# Walking the Interface of a Two-Helix Binder for a Knr4/Smi1-like Domain

## The target and its site

The target is a Knr4/Smi1-like domain-containing protein from Streptomyces. Many bacterial members of this family are thought to protect cells against toxins.

Target sequence: MSIESLEAALPGLVAQRLEVPRRIDWQVLFDGLRTGLPDDYIALAESYPRLGIGQFLSVTSPAPGGEAEFVEGTREDLAGAEDMAQKEMLGGYPAFPESGGLLPWGGSIDGDEFYWRTEGQPNEWTVVVAGRNDDWFHYEGSLSSYLAWLCSGTAEPHGLPPNFPGPEPVVSVG

The site mixed three kinds of surface. Acidic residues (E69, E76, D77, E113) lay near a greasier patch formed by G80, A81 and M84, while two arginines, R22 and R50, flanked a loop running through S61, P62 and A63.

The binder was a 78-residue minibinder, and its second helix made nearly all the contacts.

Starting binder sequence: SKEEKIEKVEKAIKMYEDLVEFAEEFIEIYEELIEIYEEEGNEEGLLEAEKDLFRAKVIFRRLRYTLKDELEFLEELQ

Predicted starting complex, target first:
């Protein structure tokens, strides 16, 4: 799903779009992580910094000028995820950069973690949710389609709190 | 208004500063628990503490990125 489709699904989102994209230096991320990233994530990070759903789920991205620090922190998260995978505590998934390995993109205030399952090319990646209580869920769509689904008013996301996202989820930026 | 945005961002910064501090305290607690469980040979406690430390570090880094982003946004507003 494209960013435009998410904007259409969430009318309040467009009103919060930055007038000028942030100009994140994506090449620093691509080099440091040795991968491209999904086009929808890049578009979200550029136009909707600190994107949040229901004051609960946050999409994580670097600020301009903070790309190297973000890469280092992501690599530290991935080393931890690799350790968890070796101990069979990563829901049966490997950690990125192994094929199909988990690469984080967000989290919740309760400690739920949101990953890509990195199977195939970046625009083909799907979403894996690691619920705080070890409830794992694979959403077979893109990050943007997952967010649109959460905001549809009818989502009952496995492993997340029963009141989230509710029938009219609040979308916030900044 | 611009003034309303600034006030909102300043409140968020204070909140994230507090949350970062709490996350650092949890990291220290879990690091101490790991040392204790290693000395006791408590393998089950050790694995749970290592999982909690992993989550705490991920949360800490996310909060720190968010705080840095909010500080940058405040600079842009002024």
């Amino acid at each position: 799903m494209s960013i435009e489709s998410l904007e259409a699904a969430l009318p309040g989102l467009v009103a919060q779009r930055l007038e000028v994209p942030r100009r994140i230096d994506w090449q620093v991320l691509f080099d440091g992580l040795r991968t491209g990233l999904p086009d929808d994530y890049i578009a979200l990070a550029e136009s909707y910094p600190r994107l949040g759903i229901g004051q609960f789920l946050s999409v994580t991205s670097p600020a301009p000028g903070g790309e190297a620090e973000f890469v280092e922190g992501t690599r530290e998260d991935l080393a931890g995820a690799e350790d968890m995978a070796q101990k069979e505590m990563l829901g049966g998934y490997p950690a990125f950069p192994e094929s199909g390995g988990l690469l984080p993109w967000g989290g919740s205030i309760d400690g739920d973690e949101f990953y890509w399952r990195t199977e195939g090319q970046p625009n083909e990646w799907t979403v894996v949710v690691a619920g705080r209580n070890d409830d794992w869920f694979h959403y077979e769509g893109s990050l943007s389609s997952y967010l649109a689904w959460l905001c549809s008013g009818t989502a009952e996301p496995h492993g997340l709190p029963p009141n989230f996202p509710g029938p009219e989820p609040v979308v916030s930026v900044g | 208004s611009k003034e309303e945005k600034i006030e909102k961002v300043e409140k968020a910064i204070k909140m994230y500063e507090d949350l970062v501090e709490f996350a650092e305290e949890f990291i220290e607690i879990y690091e101490e628990l790991i040392e204790i469980y290693e000395e006791e040979g408590n393998e089950e406690g050790l694995l749970e503490a290592e999982k909690d430390l992993f989550r705490a570090k991920v949360i800490f880094r996310r909060l720190r990125y968010t705080l840095k982003d909010e500080l940058e946004f405040l600079e842009e507003l002024q």

At the start, the binder's F54 covered the G80–M84 patch, R61 paired with the target's E76 and D77, and D69 paired with R22 and R50. All structures here are computed, and every effect on binding comes from a prediction model, not a laboratory test. Each round altered the incumbent, the best design so far.

## Helix 1 and the acidic pair E76 and D77

The first round made one change in helix 1, M15R. It was predicted to be helpful, and the new design became the incumbent. Neither M15 nor R15 had a steady contact with the target. Small shifts appeared in helix 2, where T66 met the target's R50 and R61 drew away from G73, but these do not explain the gain.

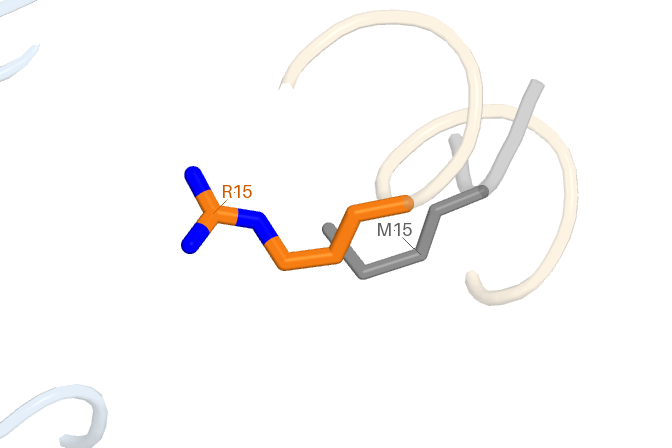
The M15R change, with the old side chain in gray and the new one in orange; no target residue, which would be blue, lies close enough to be drawn. The close-ups each come from a single predicted structure, whose polar contacts are dashed; the text goes by what most predictions agree on, which may be fewer bonds.

The second round combined A12E in helix 1 with V58I and R61K in helix 2. The trio was expected to be a weaker binder, so the incumbent stayed. E12 touched nothing on the target, I58 kept V58's contacts with D77 and E113, and K61 still paired with E76 and D77. The binder's Y65 lost contacts with P62, A63 and G66. With three changes made together, the blame cannot be assigned.

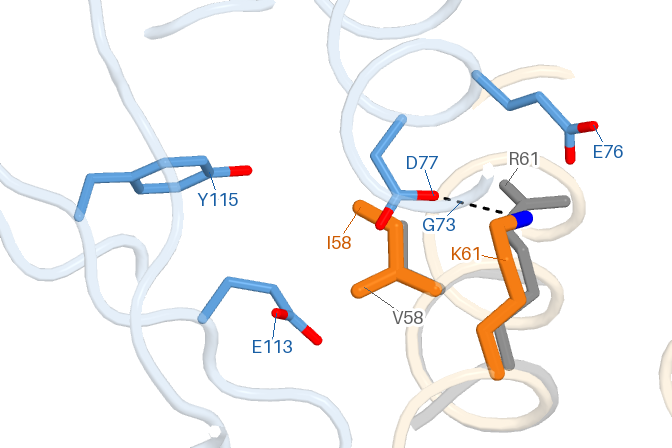
The V58I and R61K changes beside the target's G73, E76, D77, E113 and Y115.

The third round tested R61Y alone in helix 2. Predicted binding was far weaker, and the incumbent was kept. R61 had formed salt bridges with the target's E76 and D77; Y61 only rested against E76. The likely reason is that uncharged tyrosine left both acids without a polar partner.

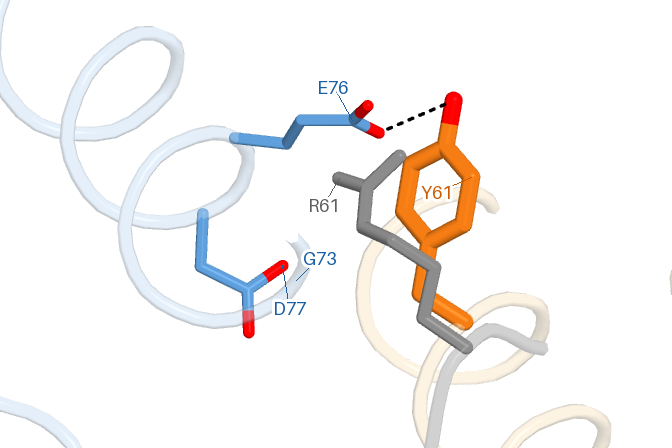
The R61Y change beside the target's G73, E76 and D77.

## The G80–M84 patch and the start of helix 1

The fourth round changed F54Y, in the middle of helix 2. It was predicted to be harmful, and the incumbent did not change. Y54 kept F54's contacts with G80, A81 and M84 and even added a hydrogen bond to the target's Y115. Perhaps the added hydroxyl sat poorly on a mostly nonpolar patch, a cost the new bond did not repay.

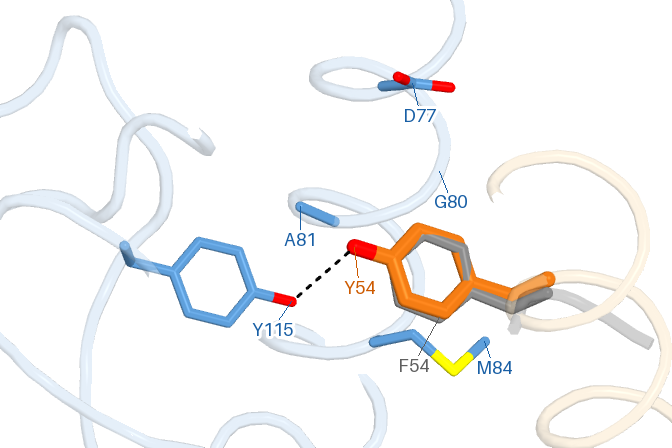
The F54Y change beside the target's D77, G80, A81, M84 and Y115.

The fifth round brought E50W, F54D and K68R together, all in helix 2. This design was expected to be a much weaker binder and was dropped. Before, E50 paired with the target's K87, F54 covered G80, A81 and M84, and K68 paired with E69. The model could not place the new design reliably, so its new contacts cannot be read. Placing a charged aspartate where phenylalanine met a nonpolar patch may have hurt, but the round does not isolate it.

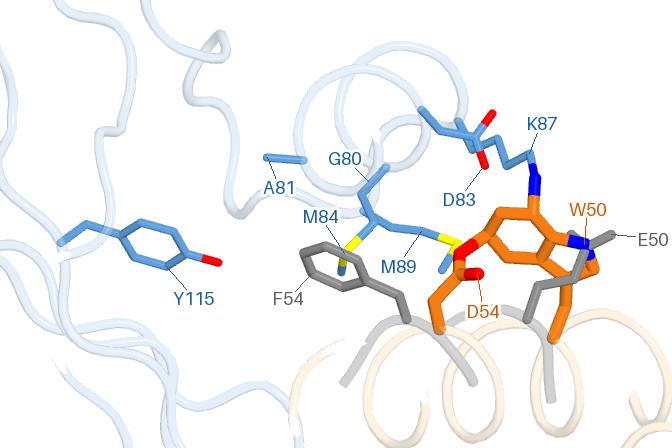
The E50W and F54D changes near the target's G80, A81, M84, K87 and M89.

The sixth round made the change K8L, near the start of helix 1. Predicted binding was weaker, so the incumbent remained. K8 had made a hydrogen bond to the backbone of the target's V173, and L8 made no steady contact. Leucine's side chain cannot form such a bond, which may account for the loss, although several helix 2 contacts also shifted.

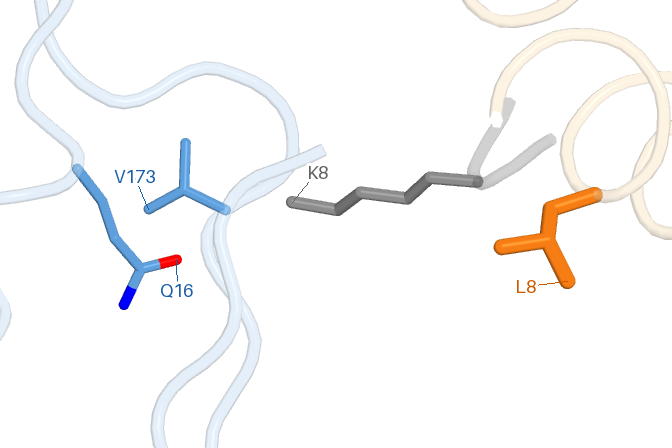
The K8L change beside the target's Q16 and V173.

## The loop from S61 to G66 and its neighbors

The seventh round tested Y65D, toward the end of helix 2. It was predicted to be severely harmful, and the incumbent stayed in place. Y65 had lain against P62, A63, E69 and F70 and hydrogen-bonded to the backbone of A63 and G66. D65 held none of these. The probable reason is that aspartate lacks the size and aromatic ring to fill tyrosine's place.

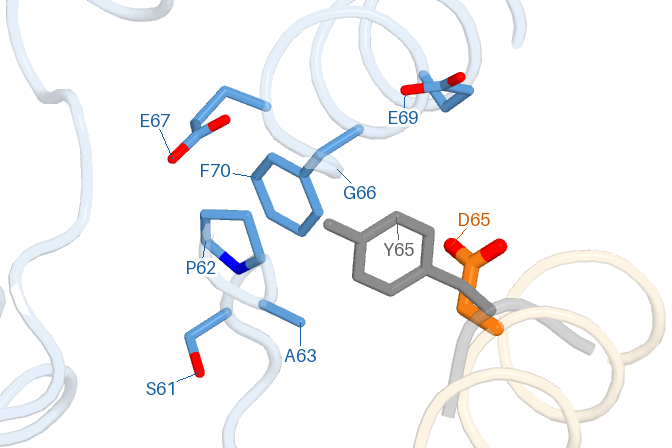
The Y65D change beside the target's P62, A63, G66, E69 and F70.

The eighth round combined A49S, V58M and D69N, all in helix 2. The trio was expected to be a stronger binder and became the incumbent. Position 49 touched nothing before or after. M58 kept V58's contacts with D77 and E113 and also reached P104. D69 had paired with R22 and R50; N69 instead hydrogen-bonded to R22 and to the backbone of S61, while resting on R50 and A63. Longer methionine and uncharged, still polar asparagine both seem to suit their places, but their shares of the gain are unknown. Y65 again lost its contacts with P62, A63 and G66, so that loss alone does not mark a weaker design.

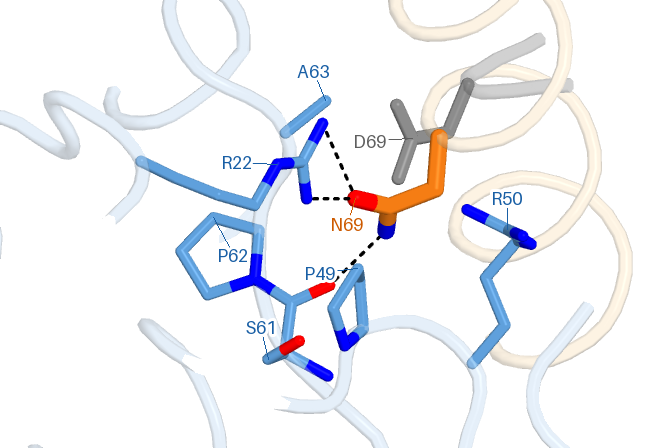
The D69N change beside the target's R22, R50, S61, P62 and A63.

The ninth round made the change E38D, late in helix 1. It was predicted to be harmless, with no clear gain, and the incumbent was retained. Neither side chain touched the target, and both carry the same charge, so little difference would be expected.

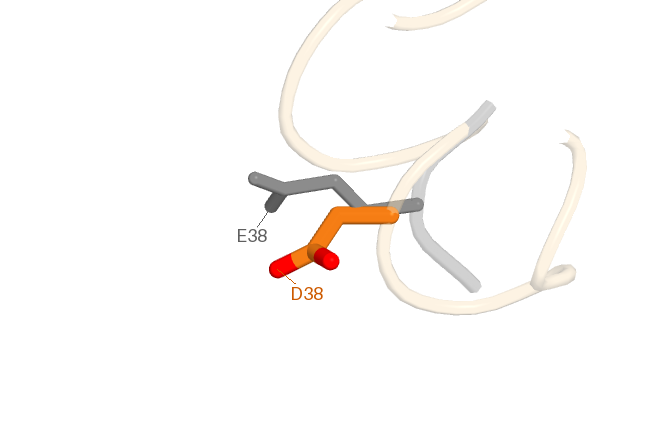
The E38D change, with no target residue close enough to be drawn.

## Along helix 2, from R55 to F73

The tenth round joined R55K, R61H and F73Y in helix 2. Predicted binding was about the same, and the incumbent was kept. K55 gave up R55's contacts with the target's R132, including a backbone hydrogen bond, for faint ones with G111 and E113. H61 replaced two salt bridges with hydrogen bonds to the same acids, E76 and D77. Y73 only grazed L18 and R50, whereas F73 had rested on R50. Histidine's ability to stay in polar contact with both acids may have helped limit any loss, though opposing effects could be hidden in the group.

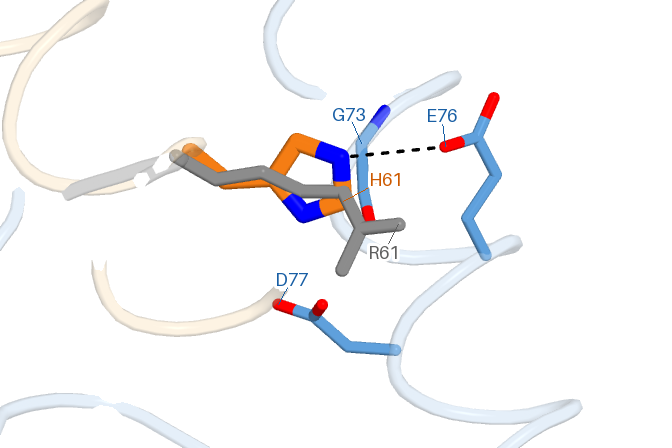
The R61H change beside the target's G73, E76 and D77.

The eleventh round returned to helix 1 with V9T. The change was predicted to be harmless, and the incumbent stood. Neither valine nor threonine had a steady contact with the target, which fits the flat result.

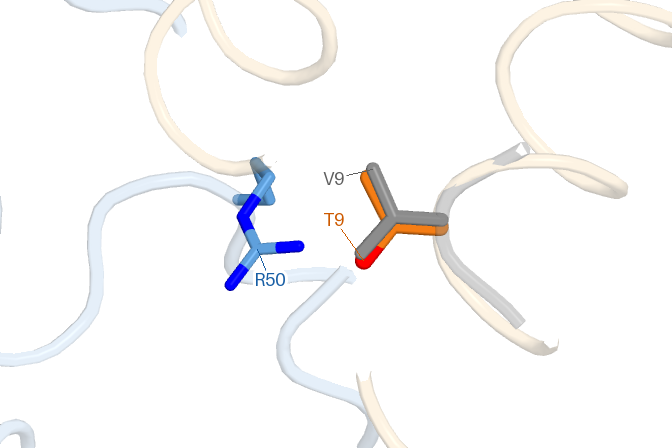
The V9T change, with the target's R50 the only residue drawn.

The twelfth round tested K68A, toward the end of helix 2. It was expected to bind about as well as the incumbent, which was not replaced. K68 had paired with the target's E69 and rested on A63; A68 only grazed A63. The binder's R64 also paired with E69 in the incumbent, which may be why losing one positive charge cost little.

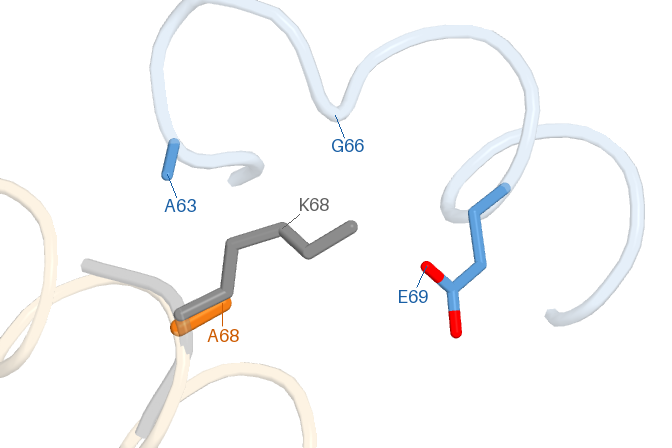
The K68A change beside the target's A63, G66 and E69.

The thirteenth round changed E72I, near the end of helix 2. The prediction showed no clear effect, and the incumbent was unchanged. E72 had rested against A63 and P64, and I72 met those two and R22 only lightly. The glutamate had made no salt bridge here, so its charge was probably not essential.

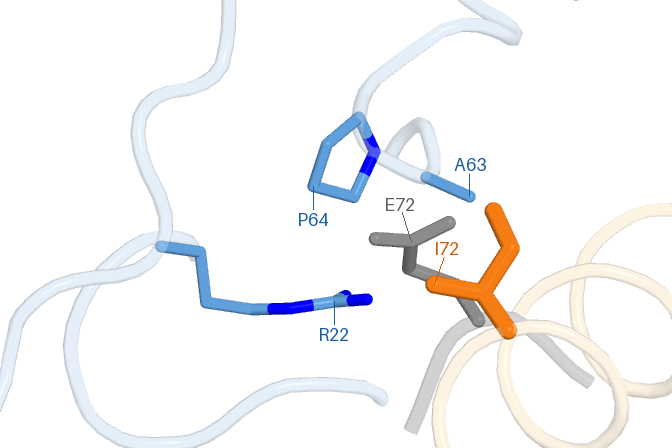
The E72I change beside the target's R22, A63 and P64.

## The G80–M84 patch in company, and the middle of helix 1

The fourteenth round combined F54R, I59K and E70F in helix 2. This design was expected to be a far weaker binder, and the incumbent held. The whole binder shifted on the target. R54 kept only M84 of F54's three contacts, K59 lay loosely near I109, D110 and G111, and F70 lost E70's salt bridge with R50. R55 gained a salt bridge with D112, but that evidently did not compensate. The separate costs cannot be told apart.

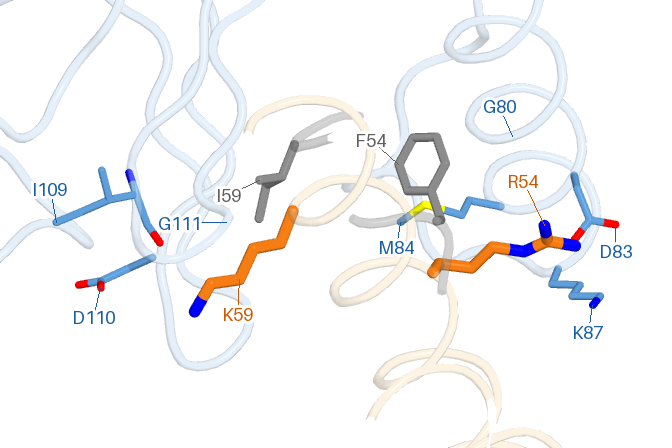
The F54R and I59K changes near the target's G80, M84, I109, D110 and G111.

The fifteenth round joined E50F, F54L and R61K, again in helix 2. Predicted binding was much weaker, and the incumbent was carried on. The binder shifted here too. F50 lay against K87 and M89 in place of E50's salt bridge with K87, L54 met only M89 and left the G80–M84 patch, and K61 paired with D77 and E113 but no longer with E76. Leucine, smaller than phenylalanine and not aromatic, may have anchored the helix less well, but the other two changes could also be responsible.

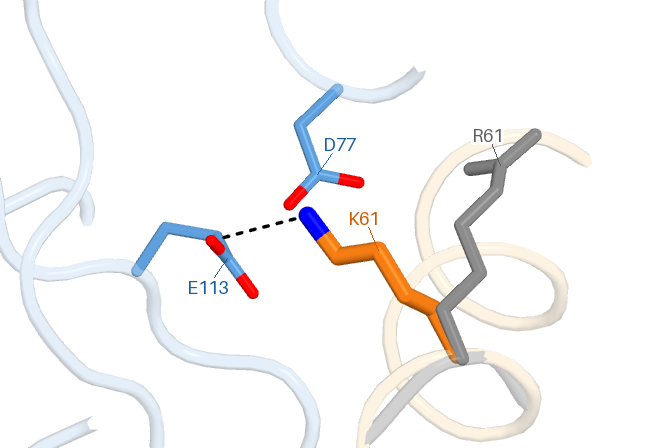
The R61K change beside the target's D77 and E113, with the old binder laid onto the new pose.

The sixteenth round made the change I29M in helix 1. It was predicted to be harmless, bringing no clear benefit, so the incumbent stayed. Neither side chain touched the target. K51 gained contact with M89, without any clear effect on the prediction.

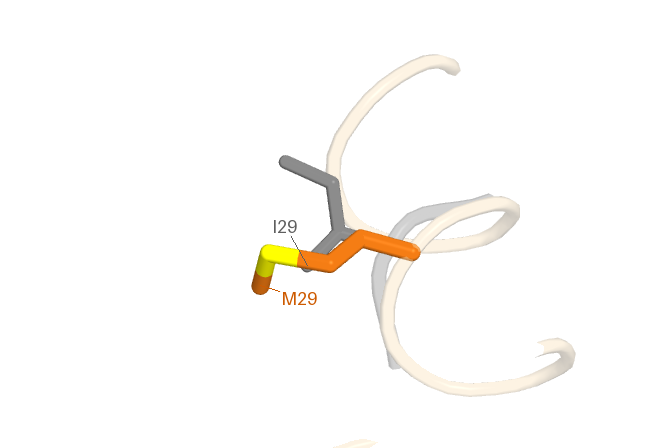
The I29M change, with no target residue close enough to be drawn.

## The final design

The overall best was the design from the eighth round, which carried M15R, A49S, V58M and D69N. It was predicted to bind more strongly than the start, with a confidently modeled interface.

Final binder sequence: SKEEKIEKVEKAIKRYEDLVEFAEEFIEIYEELIEIYEEEGNEEGLLESEKDLFRAKMIFRRLRYTLKNELEFLEELQ

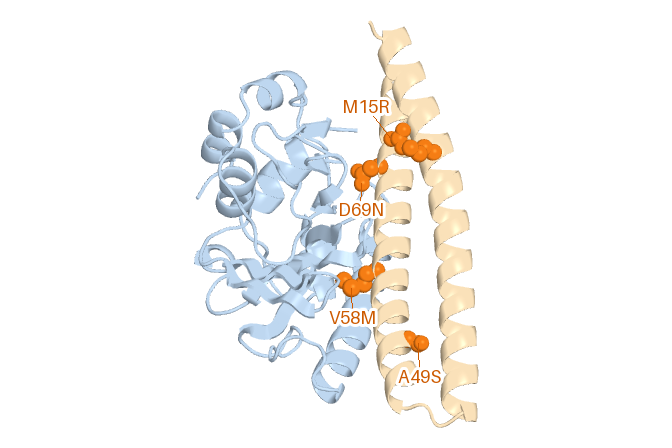
The whole final complex, with the target in pale blue, the binder in pale orange and the side chains that differ from the start as orange spheres.

## What this target wants from a binder

The predictions favor a second helix that carries most of the interface. At position 54, facing G80, A81 and M84, they favor phenylalanine: tyrosine alone was weaker, and aspartate, arginine and leucine appeared only in groups that fared far worse. At 61, facing E76 and D77, they favor a side chain that can make polar contact with both acids. Arginine served well, histidine was tolerated within a group, tyrosine was very costly, and lysine appeared only in weaker groups.

At 65, a large aromatic is favored over aspartate. At 69, near R22, R50 and S61, asparagine looks promising, as does methionine at 58 near P104, but both arrived together and remain untested alone. Positions 68 and 72 tolerated the single changes tried.

Helix 1 deserves some care. K8 appears worth keeping for its contact with V173, and M15R helped for reasons the contacts do not show, while V9T, I29M and E38D made little difference. Above all, the predictions advise against putting charge on the G80–M84 patch or leaving E76 and D77 without a polar partner.